# Fitting a minibinder to a strand and helices of a SAICAR synthetase domain

A protein surface that combines a β-strand with neighbouring helices poses two chemical problems at once. A partner has to satisfy the strand's backbone hydrogen bonds while fitting side chains among greasy and charged groups. Here a 63-residue minibinder faced such a site on a bilaterian SAICAR synthetase/ADE2 N-terminal domain-containing protein. All structures were modelled, so every effect on binding is a prediction rather than a measurement.

Target sequence: MFGIKTHFIRKQDDKSFVARNCAMVPIEWVTRRIATGSFLKRNPGVNEGYRFCPPKLETFYKDDANHDPQWSTEQLIEAKLKCGSVTIGPEEVQIMLRTTRTVFEILEKAWASLNCSLIDMKVEYGVDLQTGVAHSSYPEAPVGL

Starting binder: MIIFIPKLSHRVVVKNEKLSELLKKASEFKIDVLGLEFSIRRDGDSVILEEDGIKVTLERKSN

Structure prediction before any mutation:
Amino acid sequence: MFGIKTHFIRKQDDKSFVARNCAMVPIEWVTRRIATGSFLKRNPGVNEGYRFCPPKLETFYKDDANHDPQWSTEQLIEAKLKCGSVTIGPEEVQIMLRTTRTVFEILEKAWASLNCSLIDMKVEYGVDLQTGVAHSSYPEAPVGL
Amino acid sequence: MIIFIPKLSHRVVVKNEKLSELLKKASEFKIDVLGLEFSIRRDGDSVILEEDGIKVTLERKSN
């Protein structure tokens, strides 16, 4: 079981996140309740409007030259993507998968209360470079874990 | 580890009649859901909502 807490902080300053020193994870994290759009193009046997139960989670590596290929969870882990001093390993992938599902569920419930249906969601993550440098419990040093 | 969601977009089927009528008239619109402000554009019977700069804090448990 992951021992990592997730909690959402509302935007403190709408431009501070974009201006903050963070390293982007080059993955698009897509969650779908309803099969529409590019999913249908990749899966021509699926009827438009098919409802996923549970929602379907897909990850795509951002590589415009190769049309943002879909990666499996295993490919993500094996890639060992580096974001500043952080390597995106199995624990990091699970954090982002779980967070993506949680955000989707919260947003879906909010829209349902407005009599609207959430179709799908795409998120991208960034890692705070200052936090990576200031990681305290181990190695307080700015070099190496 | 602190991670951010600097980009979030999502698509919604608008079944709410009042909201649907408002969106038919807007070329540019912002809506507040869960304290998040989204830019809206139409896509047929659905809308696409986009937001930059959402902060999500993940804290490791000590064990």

## The pairing strand and N-terminal tail

The swap H10F, in the binder's first strand, was predicted to strengthen binding greatly. Histidine had lain against target L107, W111, L118 and M121 and hydrogen-bonded to W111. Phenylalanine gave up that bond but kept all four neighbours, suggesting that this hydrophobic pocket preferred a nonpolar ring. The pose also shifted, and this mutant became the best design so far.

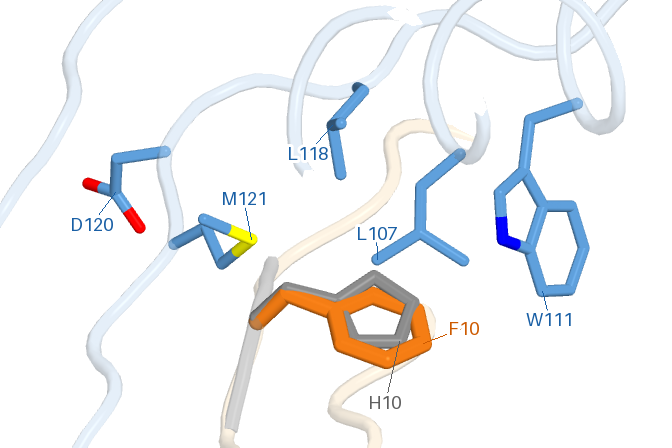
H10F near target L107, W111, L118 and M121, with the old side chain gray, the new one orange and target residues blue. Dashes in these pictures mark polar contacts in a single prediction; the text counts only contacts that most of the models share.

M1L, at the binder's tip, scored far below the best design so far. Methionine had touched target V127, whereas leucine met target E92 and I95 in a shifted pose. The branched side chain may have fitted less easily, though the contacts hardly explained so large a loss.

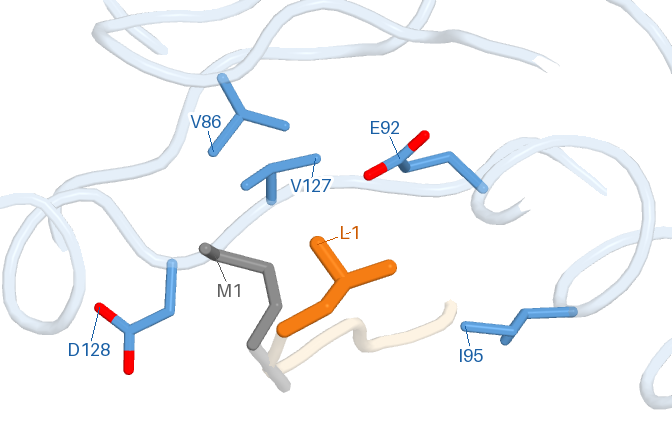
M1L with target V86, E92, I95 and V127.

L8I, in the first strand, left predicted binding essentially unchanged and was not kept. Both isomers touched target M121, but isoleucine exchanged target L107 for F8 and V123, apparently an even trade of hydrophobic partners.

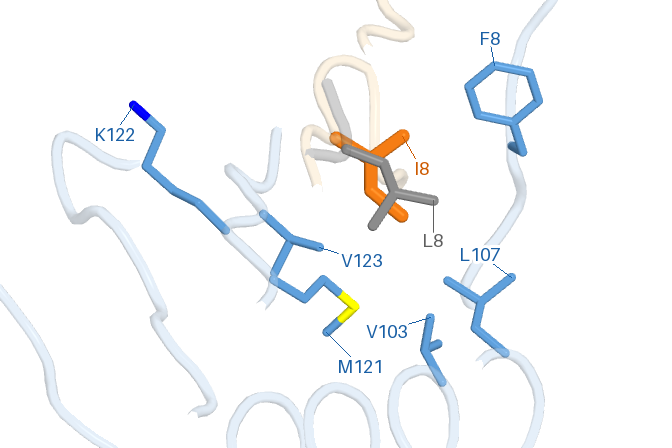
L8I among target F8, L107, M121 and V123.

With I2V and R11Q together, the modelled interface deteriorated sharply. Valine preserved the tail's contacts with target D128. Glutamine still hydrogen-bonded to target D120, but lost arginine's salt bridge there, its hydrogen bond to target T36 and its contact with target I119. Those losses made R11Q the likelier cause, although neither swap was tested alone.

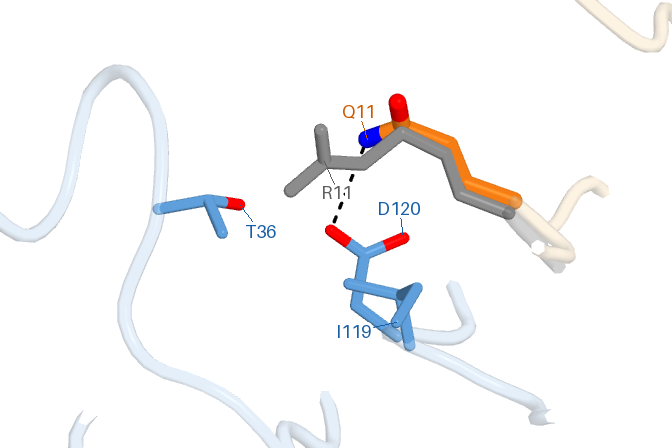
R11Q beside target T36, I119 and D120.

## The strand's exit and the supporting sheet

K15P, in the loop after the first strand, came out ahead in the prediction and was carried forward. Proline, which has no backbone NH, still touched target N115 but lost lysine's hydrogen bonds to target N115 and S117. Binder N16 lost its hydrogen bonds too. However, the shifted pose brought binder V33 and L34 against target W111, so a stiffer loop may have favored better hydrophobic packing.

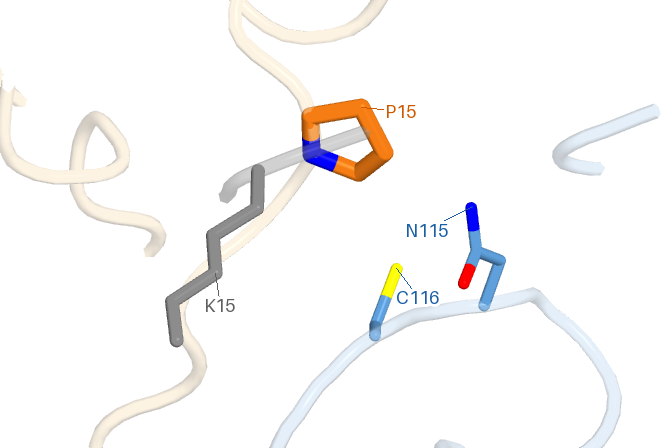
K15P near target N115 and C116, with the old binder laid onto the new pose.

L36V, in the binder's third strand, made no appreciable difference to the prediction and was set aside. Neither side chain touched the target consistently, which probably explained the tolerance.

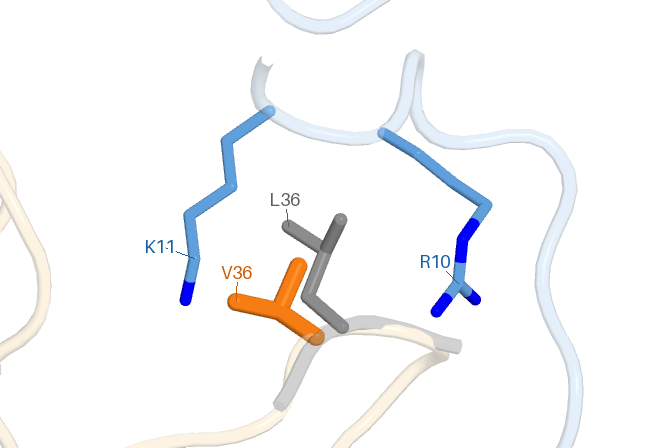
L36V with target R10 and K11.

The mutant combining K7Y and V33A was predicted to impair binding. Tyrosine kept the backbone bond to target E124, added contact with target M24 and removed a positive charge near target K62. Alanine, in the second strand, no longer reached target W111, and binder L34 slipped off target A110 and W111. Lost packing may have outweighed the charge relief, but the swaps were not separated.

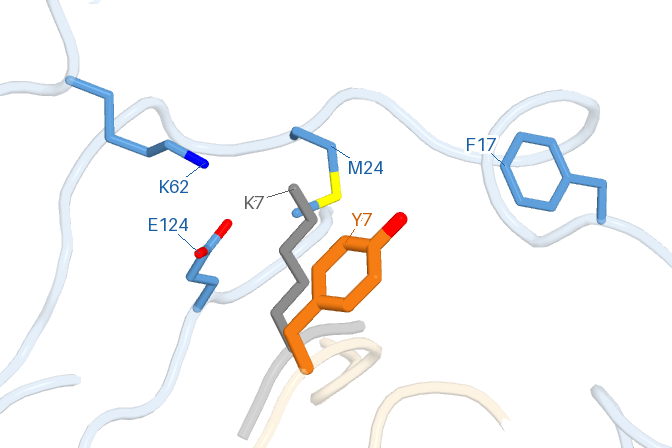
K7Y near target M24, K62 and E124.

## The tail and the hydrophobic face

I2L scored level with the best design so far, which stayed in place. Leucine's side chain touched target V143 instead of D128, while the backbone bond to D128 persisted and perhaps mattered more.

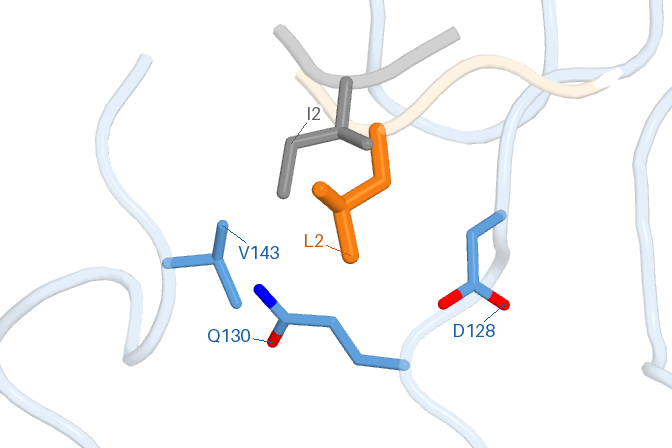
I2L near target D128 and V143.

L58A, in the binder's fifth strand, was predicted to weaken binding. Leucine had rested on target W111, beyond alanine's reach. Binder L34 and V56 also left that ring as the pose moved, suggesting that L58 supported a whole hydrophobic cluster.

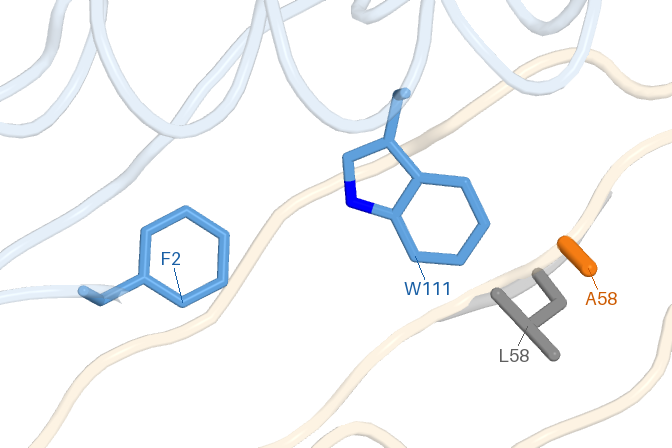
L58A with target F2 and W111.

The modelled interface improved with I2P and D32E, and this mutant became the best design so far. Proline retained the contacts with target D128, while binder I3 gained target E92 and M96, and binder P6 gained target G126. Position 32, in the second strand, had no stable target partner before or after. Proline might have steadied the tail, but its effect was not isolated.

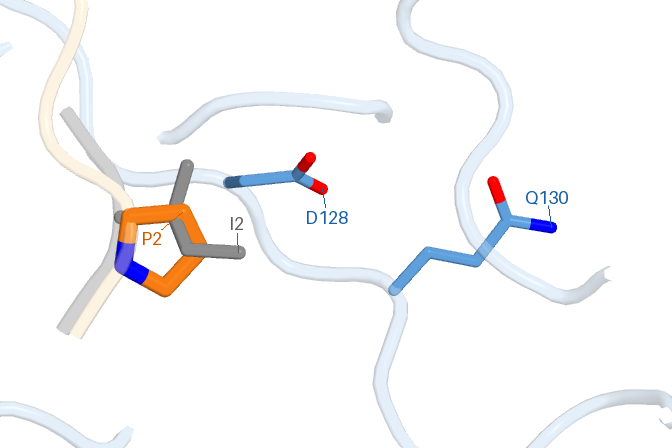
I2P beside target D128 and Q130.

V12L, in the first strand, came out behind in the prediction. Leucine stayed on target W111 but traded target C116 for L118. Binder V33 and V56 lost W111 and binder L34 lost target A110, as though the extra bulk had pushed the cluster away.

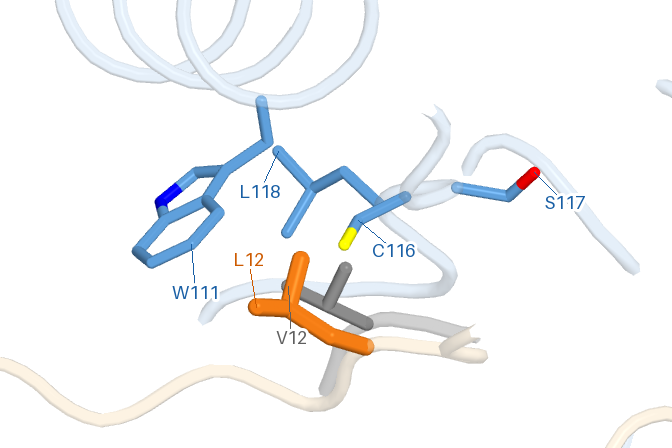
V12L among target W111, C116 and L118.

Pairing P2H with V12L scored below the best design so far. Histidine held the backbone bond to target D128 but lost proline's packing there, and binder I3 and P6 each lost a contact. L12 again exchanged target C116 for L118. Since V12L alone had been unfavorable, histidine's share remained uncertain.

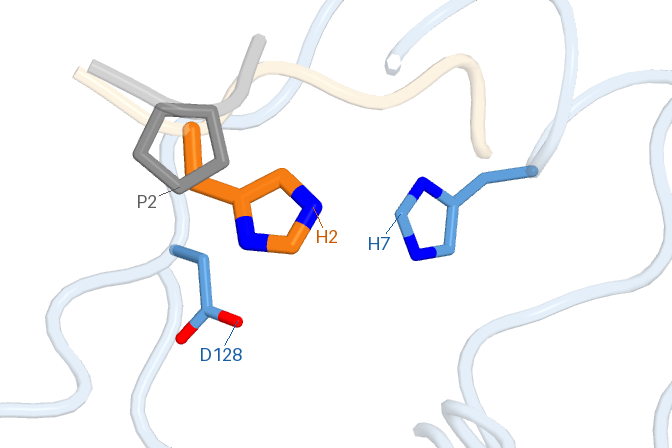
P2H near target H7 and D128.

V56A, in the fifth strand, was predicted to be roughly neutral and was not adopted. Binder positions 56 and 58 both lost target W111, while binder L8 gained target V123 and binder V12 gained target L118, possibly compensating.

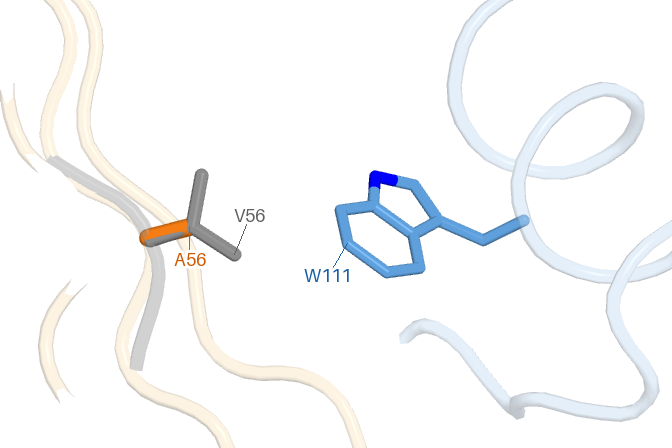
V56A beside target W111.

V56N was predicted to impair binding severely. Valine had touched target W111, but this mutant yielded no reliable pose from which to read contacts. Given alanine's neutrality, the likely problem was a polar amide in greasy surroundings, at the interface or within the binder's own fold.

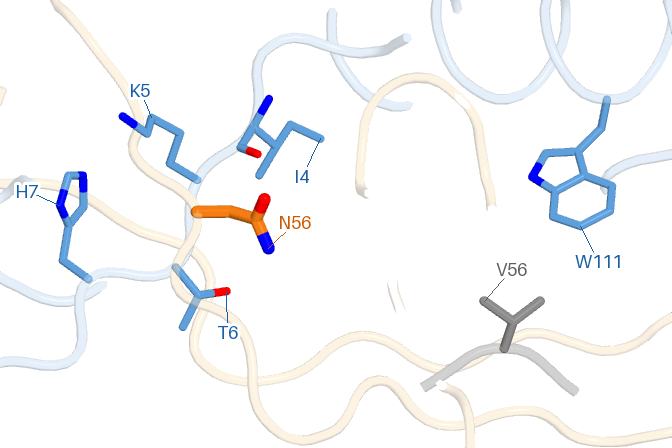
V56N laid onto the earlier design's pose, near target I4, T6 and W111.

## Along the paired backbone

L8I, revisited in the updated binder, scored about the same as the best design so far and was not retained. Isoleucine kept target M121 and exchanged target I4 and L107 for V123, again suggesting room for either aliphatic shape.

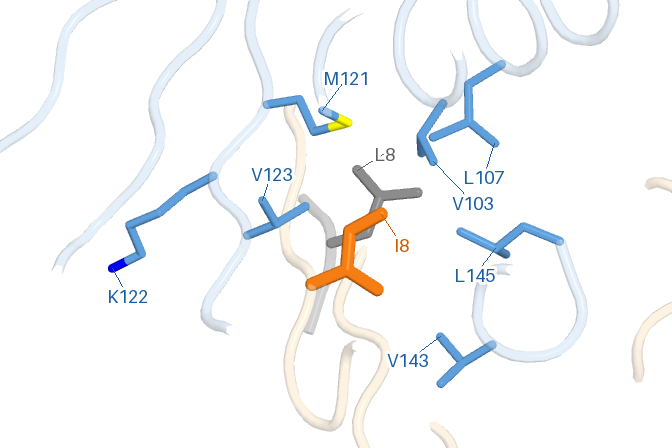
L8I with target L107, M121 and V123.

Together, I5Y and R11M were predicted to weaken binding greatly. In the tail, isoleucine had nestled against target V123 and Y125, whereas tyrosine only grazed target K5, E124 and Y125. Methionine kept the backbone bonds at position 11 but lost the salt bridge to target D120 and the hydrogen bond to target T36. Binder I3 and F4 also shed contacts. Either swap could have been responsible.

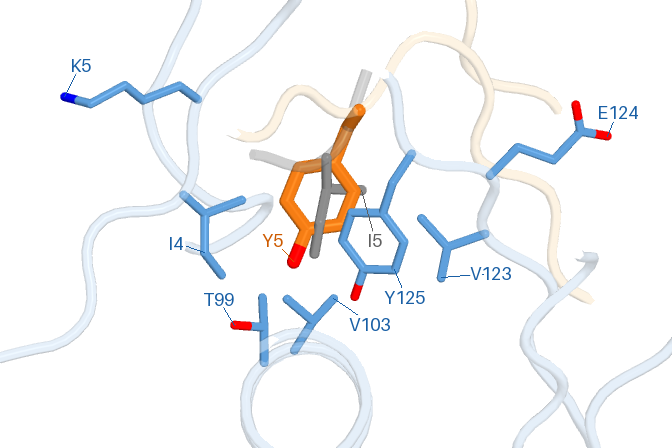
I5Y near target K5, V123, E124 and Y125.

## The assembled interface

The best design overall carried I2P, H10F, K15P and D32E. It scored far above the starting binder, with a confidently modelled interface.

Final binder: MPIFIPKLSFRVVVPNEKLSELLKKASEFKIEVLGLEFSIRRDGDSVILEEDGIKVTLERKSN

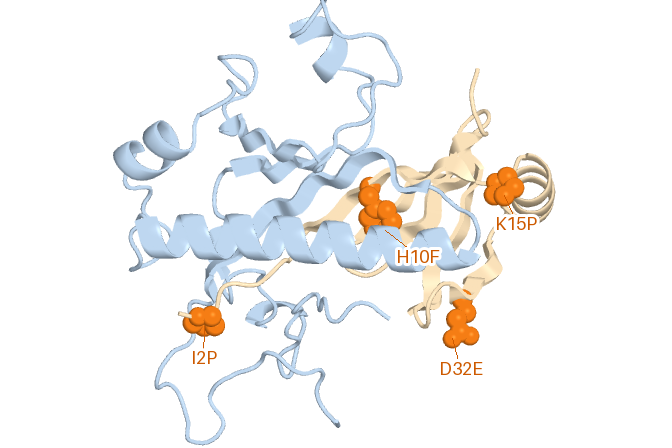
The final complex, with the target pale blue, the binder pale orange and side chains differing from the start as orange spheres.

The predictions favored a binder whose tail and first strand paired with the target backbone from S117 to D128. The clearest side-chain preference was phenylalanine over histidine at binder position 10, against target L107, W111, L118 and M121. Around target W111, the models favored a compact valine at binder position 12 and leucine at 58, supported by binder V33 and L34. Binder position 8 accepted leucine or isoleucine, and 56 accepted valine or alanine.

Elsewhere in the binder, the predictions favored methionine at 1 and proline at 15. Evidence from paired swaps also pointed to proline at 2, isoleucine at 5 and arginine at 11, facing target D120. They argued against leucine at 1 or 12, alanine at 58, asparagine at 56 and, less certainly, giving up the R11 salt bridge.